Substitutions in an antibody Fv designed against ThiS

The target was the bacterial sulfur carrier protein ThiS: MSSPERITVDVNGRPVEVPPGAPVPDVLHAAGIPADRKGIAVALDGAVVPRSQWAETQVDPGAVLEVVTATQGG

The starting Fv, numbered sequentially along each chain, was: VH: EVQLVESGGGLVQPGRSLRLSCAASGFILSGSVMHWVRQAPGKGLEWVSGIVARFSLTDYADSVKGRFTISRDNAKNSLYLQMNSLRAEDTALYYCAKLTLGPDPDDVFLEYWGQGTLVTVSS VL: DIQMTQSPSSLSASVGDRVTITCRASQSFNDDVNWFQHKPGKAPKLLIYGTSNLQSGVPSRFSGSGSGTDFTLTISSLQPEDFATYYCQQEEDLLHYTFGQGTKLEIK

A model of the two together, with the target as the first chain:
């Protein structure tokens, strides 16, 4: 099978295509979010994934990734 | 201008529950990232829990996960820590703290702290 | 999780001394550190953010340096009000913060 095998995941409400079993950093990259950016938090299917666990956390088809940043002000 | 005032600490027996409050002023808590940090007697500072208030996104230190719940009340501009199944090692001075964004996008730090509320878990 | 190890755990010094405190992070994915001063009965006070940036209102005798996993806080000429416990701290992400175990600075 030479056709790309891709799964669709949702990142902040937008569909993103990645290889099956992509880890969180690869999903972030595919969504245009630098994986080394500070001041962000990631939730996968409603559960927080600590940055120390991103590389070992893989996404399934239809996964929902929420990426949040700190906002200015109080 | 920014002020944080913790309350609700006290003496409590092991296995019991206690709820801490942090009243915030000078900023809108629901738009902030807030944390609880504690210090046990003779020990250093230990991060306990955090909340991204806008999205109700929370996490906890392993030592308290499953026993403690961080929450907030937007109408009262207040942060809470519900502490269940308390243990002697939870004895500490508990601070709430507010995250601040610095001049650079990557500068993120705990700038504002309350004075703390003491929790003593003892028979 | 990041672990932060400070050296020394405590030290004694005199007013006017130059003091250096070090901090080592267990991982290098965050190459910045914040430094806090903590006195009994008071809230922790931010001194340095982003390794070397002096927080507003903090005296210039405080300075920070380092990169990767190794960081240093320096007090160039110790003053009586500087006797406190000092903590390094890193942000892993918005919801995960780690403090070093602290360095207690006492008057000799």
């Amino acid at each position: 099978m030479s056709s790309p095998e891709r799964i669709t995941v949702d990142v902040n409400g937008r569909p993103v295509e990645v290889p099956p079993g992509a880890p969180v950093p690869d999903v972030l990259h595919a969504a245009g979010i630098p994986a080394d950016r500070k001041g962000i938090a990631v939730a996968l299917d409603g559960a927080v994934v600590p940055r120390s666990q991103w590389a070992e956390t893989q996404v399934d088809p239809g996964a929902v990734l929420e990426v949040v940043t700190a906002t200015q002000g109080g | 201008e920014v002020q944080l005032v913790e309350s609700g600490g006290g003496l409590v027996q092991p296995g019991r529950s206690l709820r801490l409050s942090c009243a915030a002023s000078g900023f809108i808590l629901s738009g902030s990232v807030m944390h609880w940090v504690r210090q046990a007697p003779g020990k250093g500072l230990e991060w306990v829990s955090g909340i991204v208030a806008r999205f109700s996104l929370t996490d906890y230190a392993d030592s308290v996960k499953g026993r403690f719940t961080i929450s907030r009340d937007n109408a009262k501009n207040s942060l809470y820590l519900q502490m269940n199944s308390l243990r002697a090692e939870d004895t500490a001075l508990y601070y709430c703290a507010k995250l601040t964004l610095g001049p650079d996008p990557d500068d993120v730090f705990l700038e504002y702290w309350g004075q703390g509320t003491l929790v003593t878990v003892s028979s | 999780d990041i672990q932060m190890t400070q050296s020394p755990s405590s030290l004694s010094a005199s007013v006017g001394d130059r003091v250096t405190i070090t901090c080592r992070a267990s991982q290098s994915f965050n190459d910045d550190v914040n430094w806090f001063q903590h006195k009994p009965g008071k809230a922790p006070k931010l001194l340095i953010y982003g390794t070397s940036n002096l927080q507003s209102g903090v005296p210039s005798r405080f300075s920070g340096s380092g990169s990767g996993t190794d960081f240093t806080l320096t007090i160039s000429s110790l003053q009586p009000e500087d006797f406190a416990t000092y903590y390094c701290q890193q942000e892993e992400d918005l919801l995960h913060y780690t403090f070093g175990q602290g360095t207690k600075l006492e008057i000799k």

All structures and binding outcomes described here came from computation, and none was measured.

The first mutant combined heavy-chain G31L with light-chain L94S. Gly31 had no steady target contact, whereas Leu94, in CDR-L3, lay against target Gly39, Ile40, Ala41, Val68, Thr69 and Ala70 and shared a backbone hydrogen bond with Ile40. The mutant was predicted to show far weaker binding than the starting design, which remained the running best. It could not be placed reliably on the target. Serine probably left the leucine's largely nonpolar site unfilled, although G31L may have contributed.

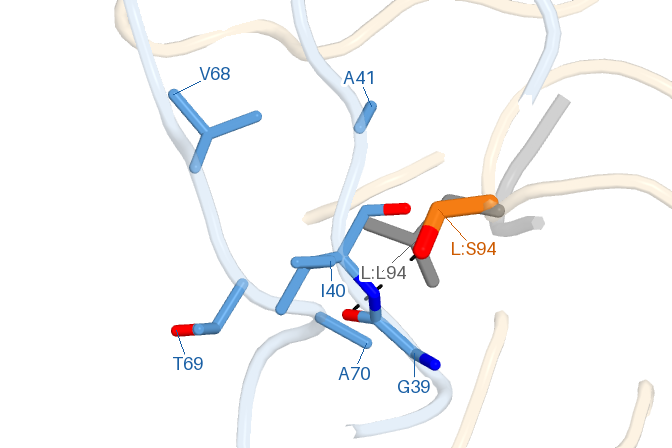
Light-chain L94S, with the old side chain in gray, the new one in orange, and target Gly39 to Ala41 and Val68 to Ala70 in blue. Each close-up shows one of several predicted models, with close polar atoms joined by dashes; the description keeps to bonds found in a majority of the models.

Heavy-chain D106E was paired with light-chain F29Y. Asp106, in CDR-H3, had touched target Lys38, and Phe29, in CDR-L1, target Arg51. After these substitutions, the binder was expected to bind more tightly, and it became the running best. Glu106 reached target Arg37 as well as Lys38, and Tyr29 added target Ser52. The longer acidic side chain plausibly suited this basic loop, but either substitution could have supplied the gain.

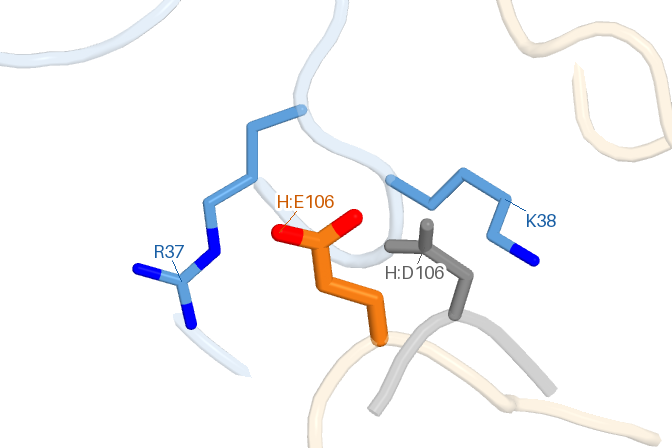
Heavy-chain D106E beside target Arg37 and Lys38.

The next mutant carried heavy-chain D59E and L101S. Asp59, in CDR-H2, had only grazed target Pro50, while Leu101, in CDR-H3, rested on target Ala70, Thr71 and Gln72. Predicted binding was about the same, and neither substitution was kept. Ser101 retained little contact, but Glu59 met target Val48 and light-chain Asp31 formed a salt bridge with target Lys38, so gains may have offset losses.

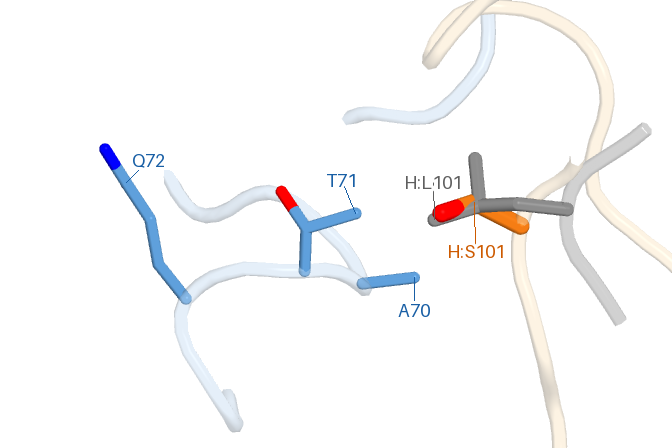
Heavy-chain L101S beside target Ala70, Thr71 and Gln72.

Heavy-chain V52I was tested with light-chain D93E. Val52, in CDR-H2, had brushed target Val68, and Asp93, in CDR-L3, lay against target Arg51 and hydrogen-bonded to its backbone. Judged against the running best, the mutant's modelled hold was far looser. Ile52 made fuller contact with Val68, but Glu93 lost the hydrogen bond, and the bond from light-chain Glu91 to target Gly39 also disappeared. An extra methylene at position 93 may have carried the carboxylate past its backbone partner.

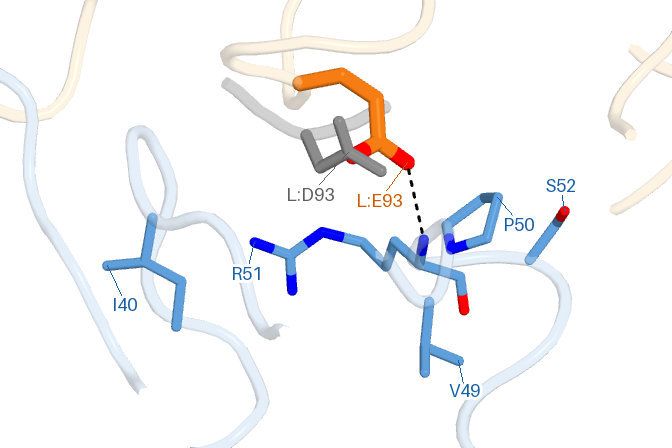
Light-chain D93E beside target Ile40 and Val49 to Ser52.

Light-chain D32Y and L94I replaced the CDR-L1 aspartate that formed a salt bridge with target Lys38 and the leucine seated against target Ile40 and its neighbors. This mutant was predicted to show weaker binding than the running best. Ile94 preserved the leucine's contacts and backbone hydrogen bond, while Tyr32 still touched Lys38 but could not pair with its charge. The missing salt bridge was a likely cause, though isoleucine's different branching may also have mattered.

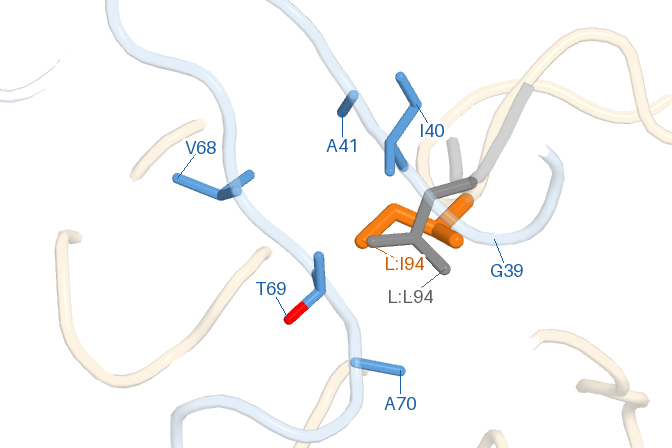
Light-chain L94I beside target Gly39 to Ala41 and Val68 to Ala70.

Light-chain D32Y was then combined with heavy-chain L57V, which shortened a CDR-H2 leucine lying on target Val48 and Val68. After these substitutions, the binder was expected to bind far more loosely than the running best. No dependable model of the complex emerged. Reduced hydrophobic contact may have compounded the removal of the charge facing target Lys38.

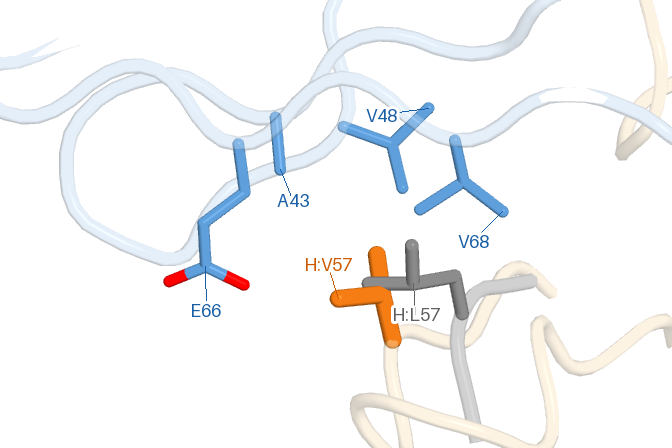
Heavy-chain L57V beside target Ala43, Val48, Glu66 and Val68.

Heavy-chain L101F and light-chain D93L changed the leucine on target Ala70 to Gln72 and the aspartate bonded to the backbone of target Arg51. Computed binding was far weaker than for the running best, and the binding mode was uncertain. A leucine side chain cannot accept the aspartate's hydrogen bond, and phenylalanine may have been too bulky at position 101.

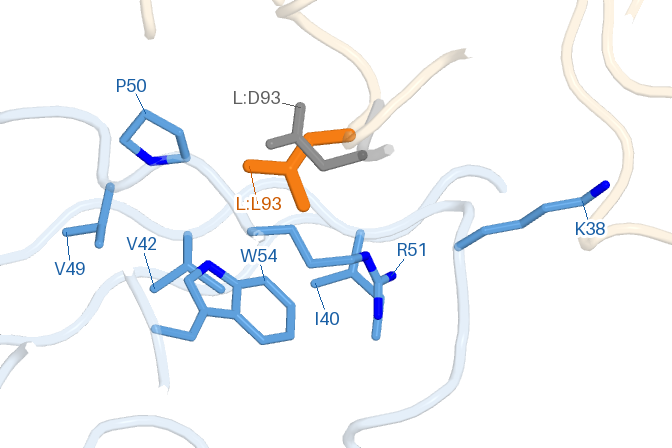
Light-chain D93L among target residues including Ile40, Pro50, Arg51 and Trp54.

Heavy-chain V108N and light-chain E91G both concerned target Gly39: Val108, in CDR-H3, had rested against it, and Glu91, in CDR-L3, had hydrogen-bonded to its backbone. Relative to the running best, the predicted hold was much looser. The complex could not be modelled with confidence, perhaps because the glycine lost a nonpolar neighbor and a polar partner at once.

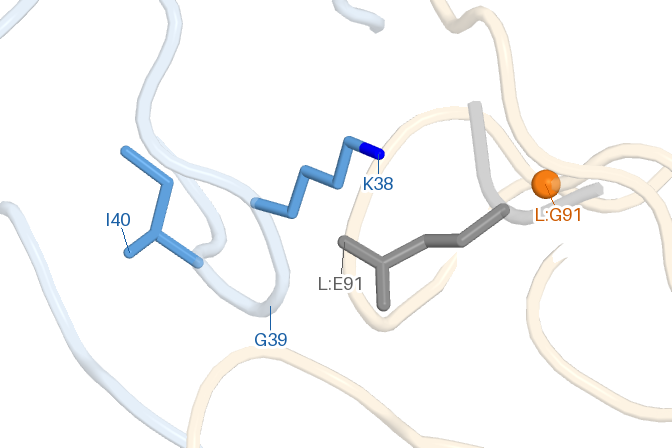
Light-chain E91G beside target Lys38, Gly39 and Ile40.

Heavy-chain D59N accompanied light-chain Y29S. Asp59 had made marginal contact with target Pro50, and Tyr29 had covered target Arg51 and Ser52. The mutant was expected to show far weaker binding than the running best. Ser29 made no lasting contact, and Asn59 met target Val48 while light-chain Leu95 lost it. Removing the aromatic ring, disturbing the packing at Val48, or both could have been responsible.

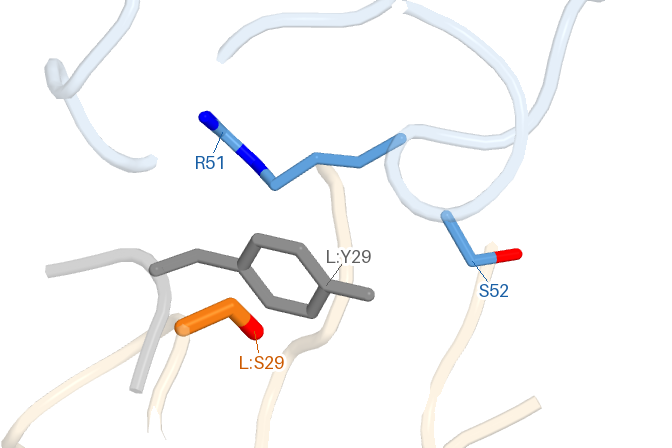
Light-chain Y29S beside target Arg51 and Ser52.

Heavy-chain V33Y was introduced with light-chain E91Q. Val33, in CDR-H1, had just reached target Ala70, and Glu91 had bonded to the backbone of target Gly39. After these substitutions, the binder was predicted to bind much more loosely than the running best. Its placement was too uncertain for contacts to explain the result, although crowding by tyrosine and loss of the glutamate's charge were both possible.

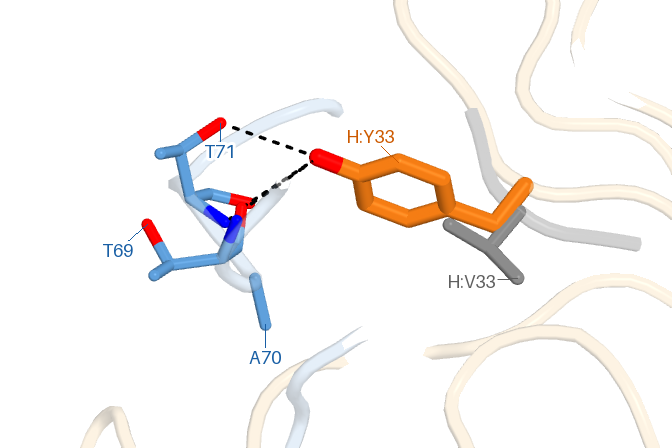
Heavy-chain V33Y beside target Thr69, Ala70 and Thr71.

Heavy-chain E106L and light-chain Y29T replaced the glutamate on target Arg37 and Lys38 and the tyrosine on target Arg51 and Ser52. Modelled binding was essentially the same, and the running best was retained. Leu106 kept only Arg37, and Thr29 scarcely reached Ser52. The binder shifted, however, bringing heavy-chain Phe27 onto target Gly74, heavy-chain Asp59 onto target Val48 and light-chain Ile2 onto target Ser52. These contacts may have compensated, so a ring at light-chain position 29 did not appear indispensable.

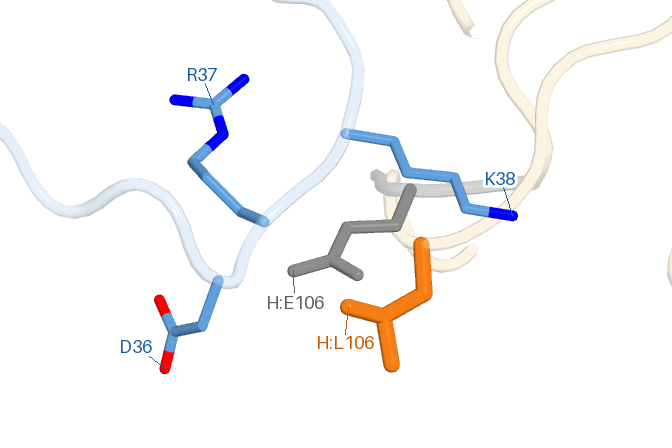
Heavy-chain E106L beside target Asp36, Arg37 and Lys38, with the previous binder superimposed on the new pose.

Light-chain D32E and D93E lengthened the aspartates that engaged target Lys38 and the backbone of target Arg51, respectively. Judged against the running best, the computed hold was far looser, and no reliable complex was obtained. Because both charges were conserved, side-chain length probably mattered at one or both sites.

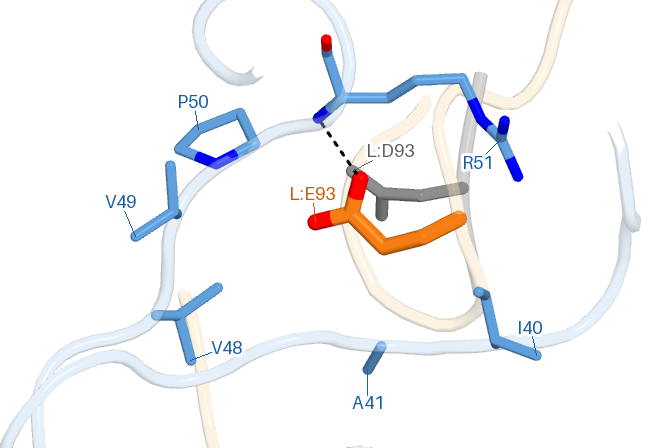
Light-chain D93E beside target Ile40, Ala41 and Val48 to Arg51.

Light-chain N30W was combined with light-chain L94M. Asn30, in CDR-L1, had touched target Lys38, and Leu94 had paired its backbone with that of target Ile40. The mutant was predicted to show much weaker binding than the running best. Trp30 spread over target Asp36 to Lys38 and Arg51, but Met94 lost the backbone hydrogen bond, and heavy-chain Glu106 and light-chain Asp32 no longer packed against Lys38. The broader contact apparently did not make up for these losses.

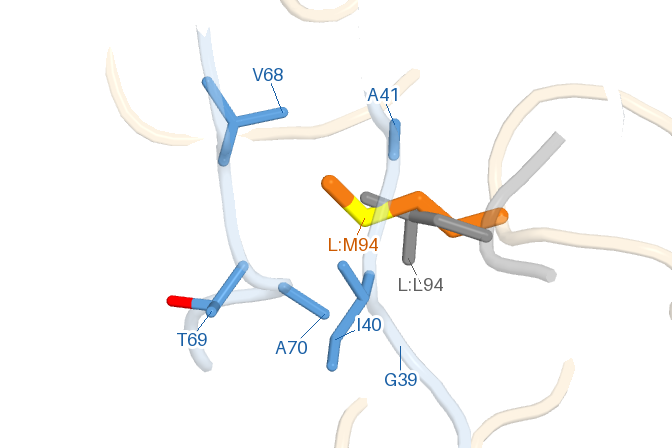
Light-chain L94M beside target Gly39 to Ala41 and Val68 to Ala70.

Heavy-chain E106L, at the site facing target Arg37 and Lys38, recurred with light-chain L95H. Leu95, in CDR-L3, had sat against target Ala41 and Val48. After these substitutions, the binder was expected to bind far more loosely than the running best, and its position was unresolved. Since E106L had been tolerated earlier, albeit in a shifted complex, a polar histidine on this nonpolar surface was the likelier cause.

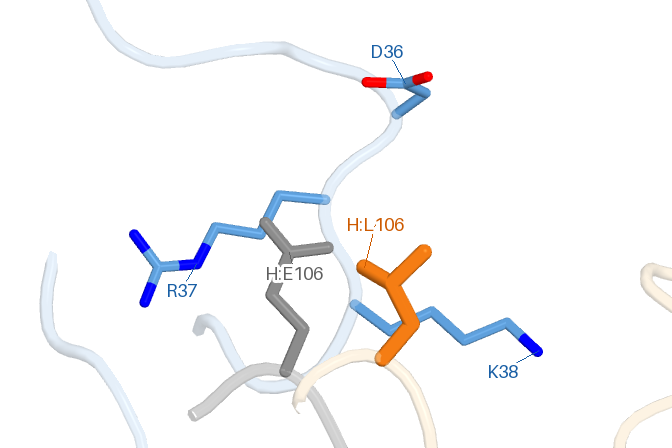
Heavy-chain E106L beside target Asp36, Arg37 and Lys38.

Heavy-chain L99V and L101E both lay in CDR-H3, where Leu99 had lightly touched target Ala70 and Leu101 had rested on target Ala70 to Gln72. Predicted binding was stronger, and this mutant became the running best. Val99 remained peripheral, whereas Glu101 hydrogen-bonded to target Thr71. Heavy-chain Val52 and Leu57 gained target Gly73 and Ala43, respectively, and light-chain Asp31 formed a salt bridge with target Lys38. A polar partner may have suited Thr71 better than leucine did, although the two substitutions were not tested separately.

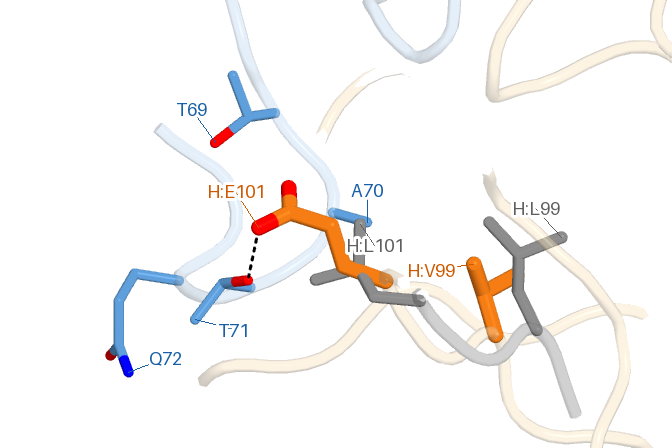
Heavy-chain L101E and L99V beside target Thr69 to Gln72.

This last mutant was the best overall and was predicted to bind far more strongly than the starting design. It carried heavy-chain L99V, L101E and D106E and light-chain F29Y: VH: EVQLVESGGGLVQPGRSLRLSCAASGFILSGSVMHWVRQAPGKGLEWVSGIVARFSLTDYADSVKGRFTISRDNAKNSLYLQMNSLRAEDTALYYCAKVTEGPDPEDVFLEYWGQGTLVTVSS VL: DIQMTQSPSSLSASVGDRVTITCRASQSYNDDVNWFQHKPGKAPKLLIYGTSNLQSGVPSRFSGSGSGTDFTLTISSLQPEDFATYYCQQEEDLLHYTFGQGTKLEIK

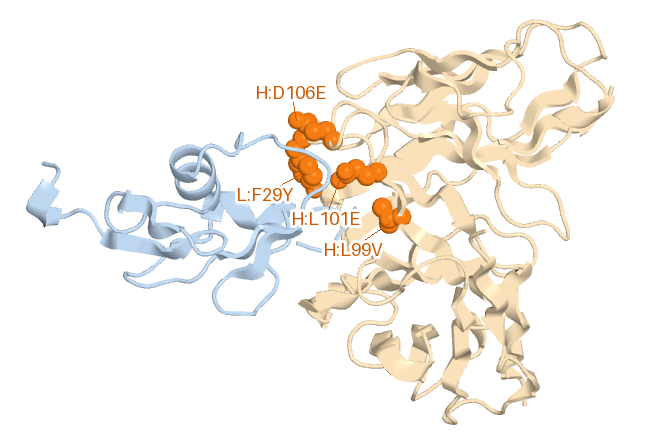
The final complex, with the target in pale blue, the binder in pale orange and the side chains that differ from the start as orange spheres.

Taken together, the predictions favored an intact light-chain CDR-L3, with Leu94 and Leu95 on the nonpolar surface around target Ala41, and Glu91, Glu92 and Asp93 bonded to the backbone of target Gly39, Ser52 and Arg51, respectively. They also favored acidic residues around target Arg37 and Lys38, supplied by light-chain Asp31 and Asp32 and heavy-chain Glu106. In the best model, hydrophobic heavy-chain Val52, Phe55 and Leu57 covered the patch formed by target Ala43, Val48 and Val68. Heavy-chain positions 101 and 106 and light-chain position 29 allowed some variation, with the best result combining a hydrogen-bond acceptor at 101, glutamate at 106 and tyrosine at 29.

Because all substitutions came in pairs, individual assignments remained tentative. The predictions nevertheless disfavored every mutant that altered light-chain Asp32, Glu91, Asp93, Leu94 or Leu95, arguing against removing the charges, lengthening the aspartates or replacing the leucines at these positions, even with similar residues.